The target is a DUF5615 domain-containing protein from Cytophagales.

Target sequence: MKILLDENLHNKLKFRFPDHEVTTVRDMGWSGKRNGELMKLMIDYEFELLVTLDKGFDHQHNFNKYPIPVLVLKVKRSDYEYLLPLVSKIKAVLDSELSQGVTVILPD

Starting nanobody, numbered sequentially along the chain: QVQLVESGGGLVQPGGRLRLSCAASGFTFSRFLMQWYRQSPGTERELVAAIDSGGTPLDYGDSVKGRFTISRDNAKTTVYLEMNSLKPEDTATYYCSASRGPTAYWGRGTQVTVSS

Here is the predicted structure of the unmutated complex.
């Protein structure tokens, strides 16, 4: 899949998904784009998935209305060590068929 | 034409050591992040190590941390993996990878076998 990591995710996370085409909002030069602008860019560049952190009601609400699936990672902290345990769960979701809307991934 | 050619693989006893090399050509090596990945039959490819363009290690796989060391020589356009205290579970095909933004290149791999 062609996957975009939102700017709030640790950049090293992209190295954990070698079987997918993974890049970041920062690598694309899209830092600071609002959700609507970001989704338009993702459609234009043929991205298939956005991965992001849970930032609250407004963030999740905005993504439910967009045509590209969104994975929301619910973590206690955004540090890399807190994201690593989710890698296997993310891979499992990527192996399944994703529907439009938000899928939430929780720590164990 | 971009090429990444891994070498230095082979058969080694548990507790042994190997040094892998990846010779790169066809792109501006000094601008790229470099990685080593590995894959055993029936498993997914996993990160072994990553290093930035300036030669600072970025990350190691949990199972190799403290035993493996990534390094690079930009003048020789080569990335290295020093593997110490090798275990049977380190048996895999090891792949060199280069990345810069959305661009990624892959080598064809070299086999490492750790046999008890």

Nothing here is measured; every structure and outcome is a prediction.

## Step 1: Leu58Asp and Gly101Arg

Together, Leu58Asp and Gly101Arg seem to hurt predicted binding badly. In the starting design, Leu58 in CDR2 lies against the target's Phe15 and makes a backbone hydrogen bond to its Lys12, while Gly101 in CDR3 grazes target Thr23 and Asp27. The variant cannot be placed reliably, and neither mutation can be singled out.

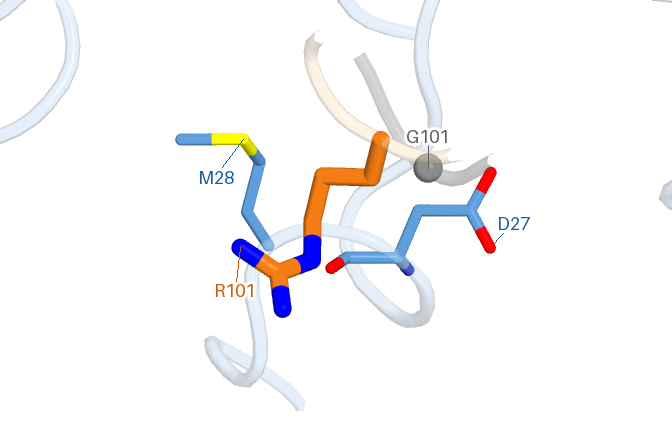
Gly101Arg laid onto the earlier pose, with the old residue gray, the new one orange, and target Asp27 and Met28 blue. The close-ups each come from a single predicted structure, whose polar contacts are dashed; the text counts only contacts that most of the models share.

## Step 2: Leu58Gln and Gly101Met

The Leu58Gln, Gly101Met variant is predicted to bind far less tightly than the running best, still the starting design. These replacements are uncharged, yet again no convincing complex forms. Lost hydrophobic cover on target Phe15, crowding at binder position 101, or both could be responsible.

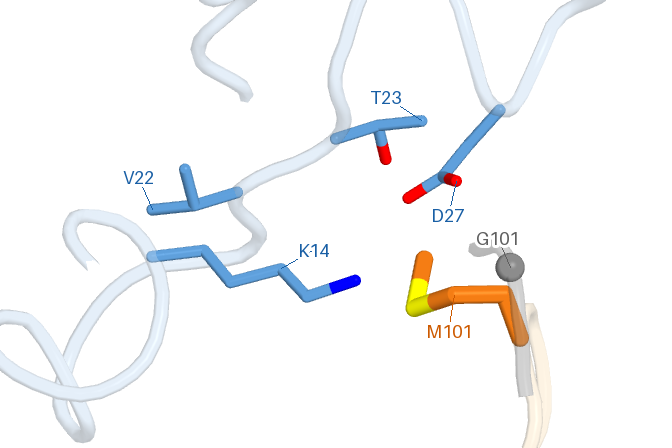
Gly101Met beside target Lys14, Val22, Thr23 and Asp27.

## Step 3: Pro102His

The binder bearing Pro102His underperforms the running best in the prediction. Pro102 in CDR3 only brushes target Thr23 and Met28; histidine settles against Thr23 but no longer reaches Met28. A polar ring may be a poor match for this partly greasy surface.

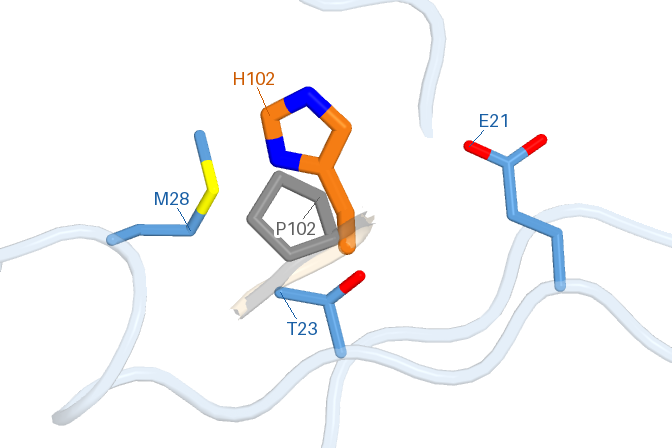
Pro102His with target Glu21, Thr23 and Met28.

## Step 4: Ala50Trp and Pro102Asn

Ala50Trp with Pro102Asn looks very damaging to modelled binding. Ala50 in CDR2 sits directly against target Phe15, where an indole probably has no room. The variant has no dependable binding orientation, however, and the polar asparagine replacing Pro102 may share the blame.

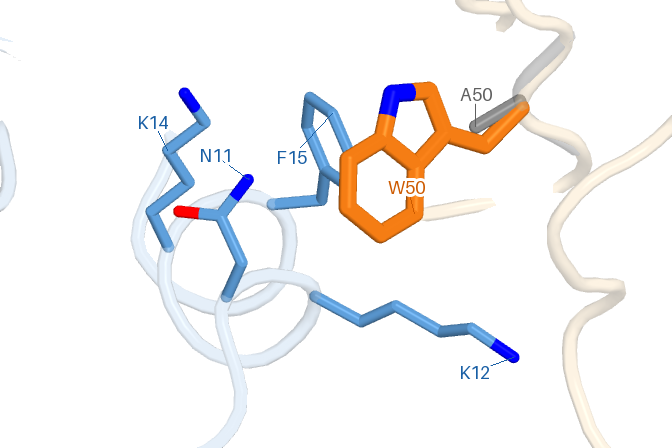
Ala50Trp laid onto the earlier pose, near target Asn11, Lys12, Lys14 and Phe15.

## Step 5: Asp59Lys

With Asp59Lys, the computed complex is far weaker than that of the running best. Asp59 in CDR2 forms a salt bridge with target Arg16, hydrogen-bonds to target Tyr80, and rests against that tyrosine and target Lys12. Lysine would bring positive charge to an already positive patch, which plausibly explains why no clear binding mode survives.

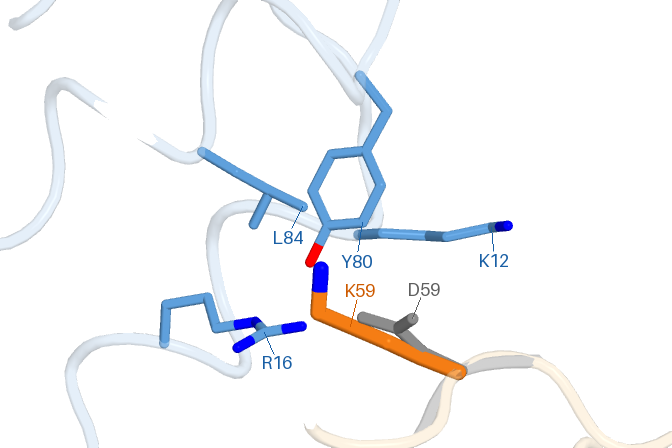
Asp59Lys laid onto the earlier pose, among target Lys12, Arg16, Tyr80 and Leu84.

## Step 6: Asp59Asn

The binder carrying Asp59Asn is predicted to fall far short of the running best. Asparagine keeps aspartate's size and can still hydrogen-bond, but it cannot form the salt bridge to target Arg16. Even this gentle change leaves the docking uncertain, suggesting that the negative charge itself matters.

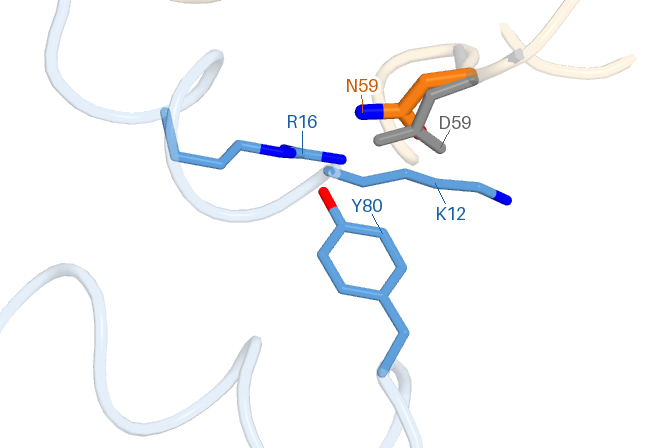
Asp59Asn laid onto the earlier pose, with target Lys12, Arg16 and Tyr80.

## Step 7: Gly54Ser

Gly54Ser seems neutral for predicted binding. Neither glycine nor serine at this CDR2 position keeps a lasting contact with the target, so the hydroxyl has little to offer. The starting design remains the running best.

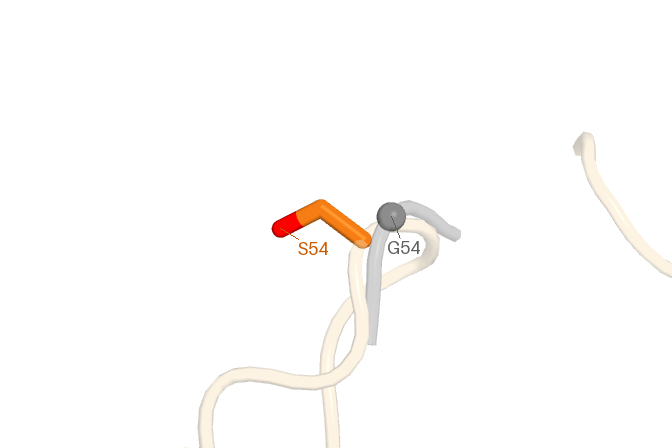
Gly54Ser, with no target residue near enough to draw.

## Step 8: Gly101Leu

The Gly101Leu variant is expected to bind much more weakly than the running best. Glycine just skims target Thr23 and Asp27, and with leucine the nanobody has no well-defined seat. A bulky side chain may not fit where the loop passes the target.

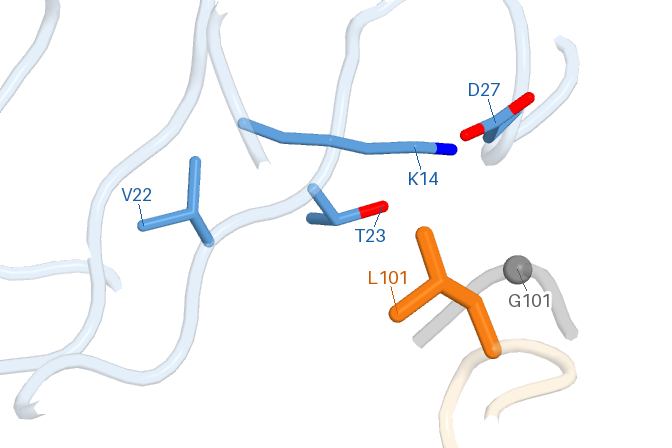
Gly101Leu facing target Lys14, Val22, Thr23 and Asp27.

## Step 9: Gly54Ser and Ala104Phe

The binder bearing Gly54Ser and Ala104Phe is predicted to outperform the running best. Ala104 in CDR3 has no persistent partner, whereas phenylalanine reaches target Phe15, although binder Ala50 loses its contact with that ring. Since Gly54Ser is neutral alone and still makes no steady contact, the added aromatic packing is the likelier cause. Both mutations carry forward.

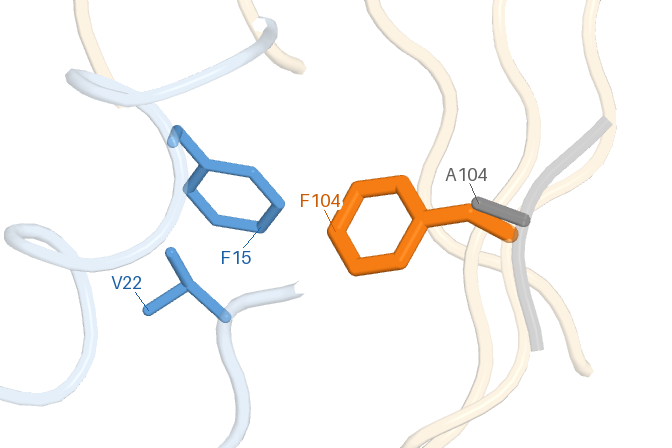
Ala104Phe with target Phe15 and Val22.

## Step 10: Asp59Glu

Asp59Glu appears to hurt computed binding. Glutamate retains the salt bridge to target Arg16 and the hydrogen bond to target Tyr80, and lies against both, so the contacts do not explain the loss. Perhaps the longer, more flexible side chain costs more to hold in place.

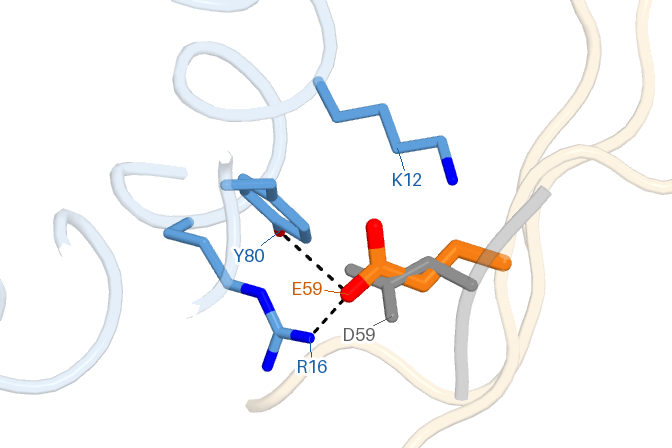
Asp59Glu beside target Lys12, Arg16 and Tyr80.

## Step 11: Asp59Asn

Made in the current running best, Asp59Asn gives a far weaker predicted complex. The charge that pairs with target Arg16 is gone, and once more the binder cannot be positioned with confidence. Binder Phe104 evidently does not compensate.

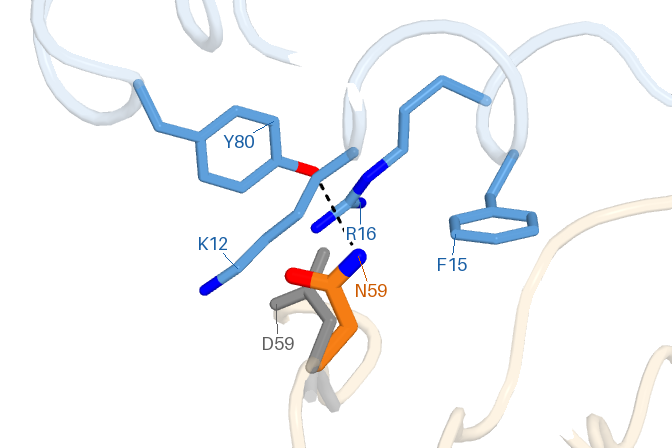
Asp59Asn near target Lys12, Phe15, Arg16 and Tyr80.

## Step 12: Phe104Leu

The Phe104Leu binder trails the running best in the prediction. Leucine loses the contact with target Phe15 and finds no steady substitute, while binder Ala50 returns to that ring. Hydrophobicity alone seems insufficient; phenylalanine's reach or flat face probably counts, and Phe104 stays.

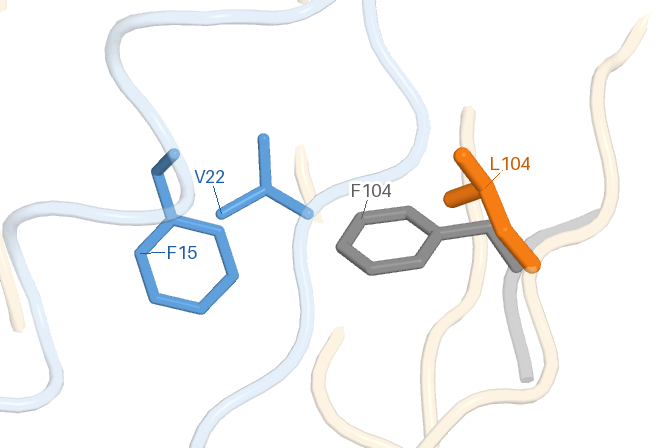
Phe104Leu with target Phe15 and Val22.

## Step 13: Gly101Leu

Gly101Leu, now alongside Ser54 and Phe104, looks severely harmful to predicted binding. Here glycine lightly touches target Lys14, Thr23 and Asp27, while leucine yields no trustworthy arrangement. Crowding remains a reasonable reading.

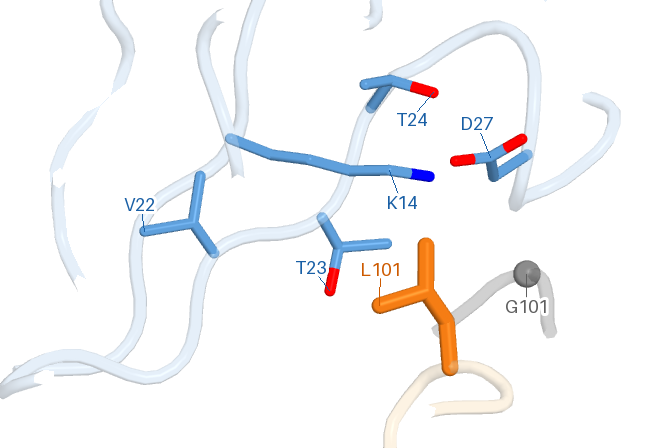
Gly101Leu among target Lys14, Val22, Thr23, Thr24 and Asp27.

## Step 14: Leu33Tyr

The Leu33Tyr variant is predicted to bind far more tightly than the running best. Leu33 in CDR1 contacts only target Phe15. Tyrosine lies against the target's Lys14, Phe15 and Asp27, and hydrogen-bonds to its Asn11, Lys14 and Asp27. The ring appears to preserve the hydrophobic contact while delivering a hydroxyl to the polar rim beyond it.

Elsewhere in the binder, Ala50 and Leu58 regain target Phe15, Phe104 leaves it, and the Gly101 backbone gains a hydrogen bond to target Thr23. Tyr33 is kept.

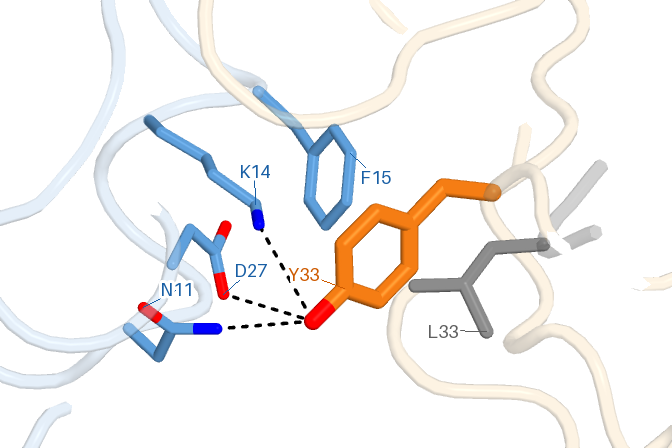
Leu33Tyr with target Asn11, Lys14, Phe15 and Asp27.

## Step 15: Ala50Thr

The binder with Ala50Thr is computed to underperform the running best. Threonine still meets target Phe15, but binder Tyr33 loses its hydrogen bonds to target Asn11 and Lys14, along with its packing against that lysine. The branched side chain may nudge the interface out of register. Binder Phe104 returns to Phe15 and the Gly101 backbone bonds to target Lys14, apparently without making up the difference.

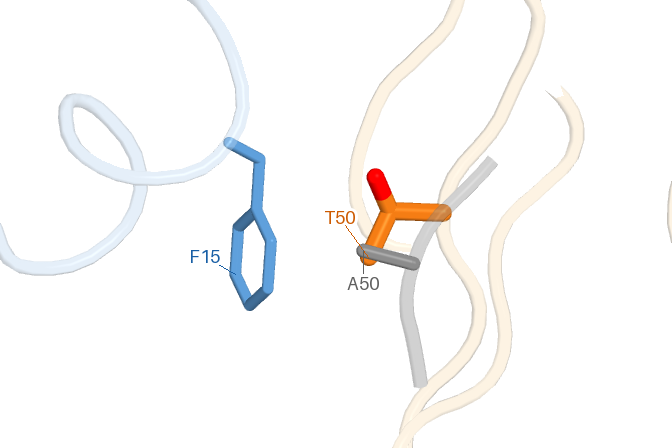
Ala50Thr beside target Phe15.

## Step 16: Pro102Leu

Pro102Leu seems to help predicted binding. Proline at this stage rests only on target Met28, whereas leucine spreads across the target's Lys2, Thr23, Met28 and Phe47. Its nonpolar side chain probably suits this patch better than histidine does in step 3, though that comparison spans different backgrounds. Binder Glu44 also no longer sits near the like-charged target Asp19. Leu102 joins the running best.

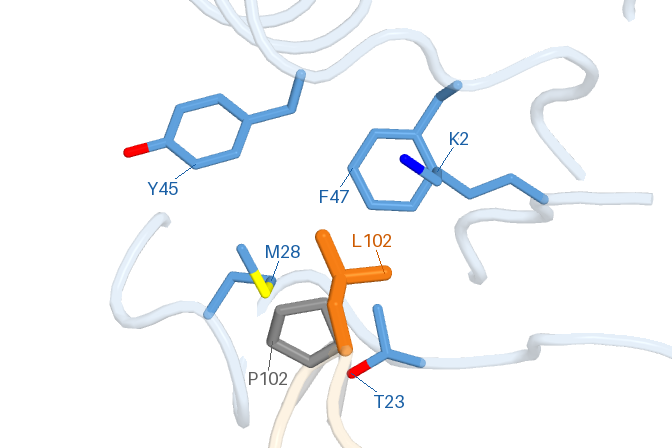
Pro102Leu with target Lys2, Thr23, Met28, Tyr45 and Phe47.

## Step 17: Gly101Pro

The Gly101Pro variant is modelled to bind about as tightly as the running best. Proline leans on target Asp27, and the backbone hydrogen bond to target Thr23 passes from binder residue 101 to Leu102. Meanwhile, Leu102 stops packing against target Lys2 and Thr23, and binder Tyr33 loses its bond to target Asn11. Gains and losses appear to cancel, so a compact residue is tolerated here, but Gly101 stays.

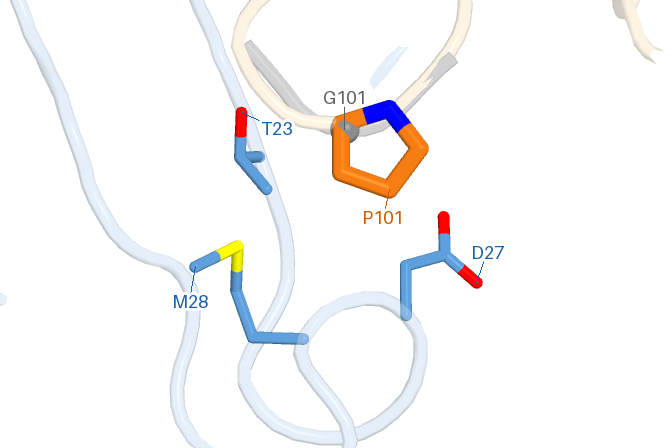
Gly101Pro near target Thr23, Asp27 and Met28.

## The final design

The best design comes from step 16. It carries Leu33Tyr, Gly54Ser, Pro102Leu and Ala104Phe, and is predicted to bind far better than the start, with a confidently modelled interface.

Final sequence: QVQLVESGGGLVQPGGRLRLSCAASGFTFSRFYMQWYRQSPGTERELVAAIDSSGTPLDYGDSVKGRFTISRDNAKTTVYLEMNSLKPEDTATYYCSASRGLTFYWGRGTQVTVSS

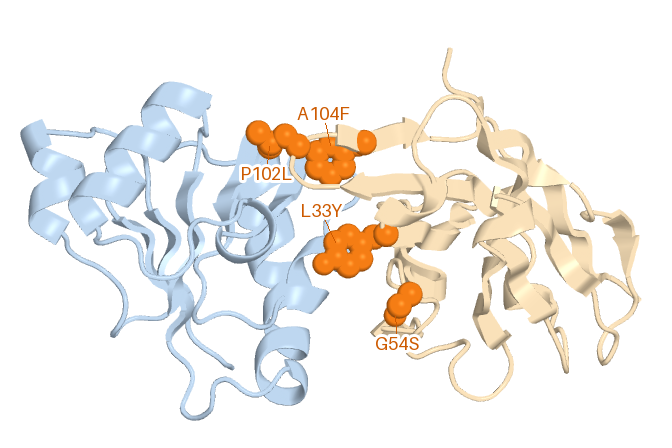
The final complex, with the target pale blue, the binder pale orange, and side chains that differ from the start as orange spheres.

## What this target wants

The predictions favor a binder that surrounds target Phe15, here with Tyr33, Gln35, Leu47, Ala50 and Leu58, while Tyr37 hydrogen-bonds to its backbone. Framework residues Tyr37, Arg45 and Trp106 cover target Pro18, and Glu44 pairs with target Lys91, although no mutation tests these positions.

Around that core, they favor tyrosine at 33 to reach target Asn11, Lys14 and Asp27, and aspartate at 59 for target Arg16 and Tyr80. In CDR3, they prefer leucine at 102 against target Met28 and Phe47, and phenylalanine at 104, which ends up on target Glu21 and Val22. Serine at 54 seems incidental.

They argue most strongly against removing or reversing the charge at binder position 59, where even a longer acid does worse, and against bulky side chains at 101. Position 50 is best left as small as alanine.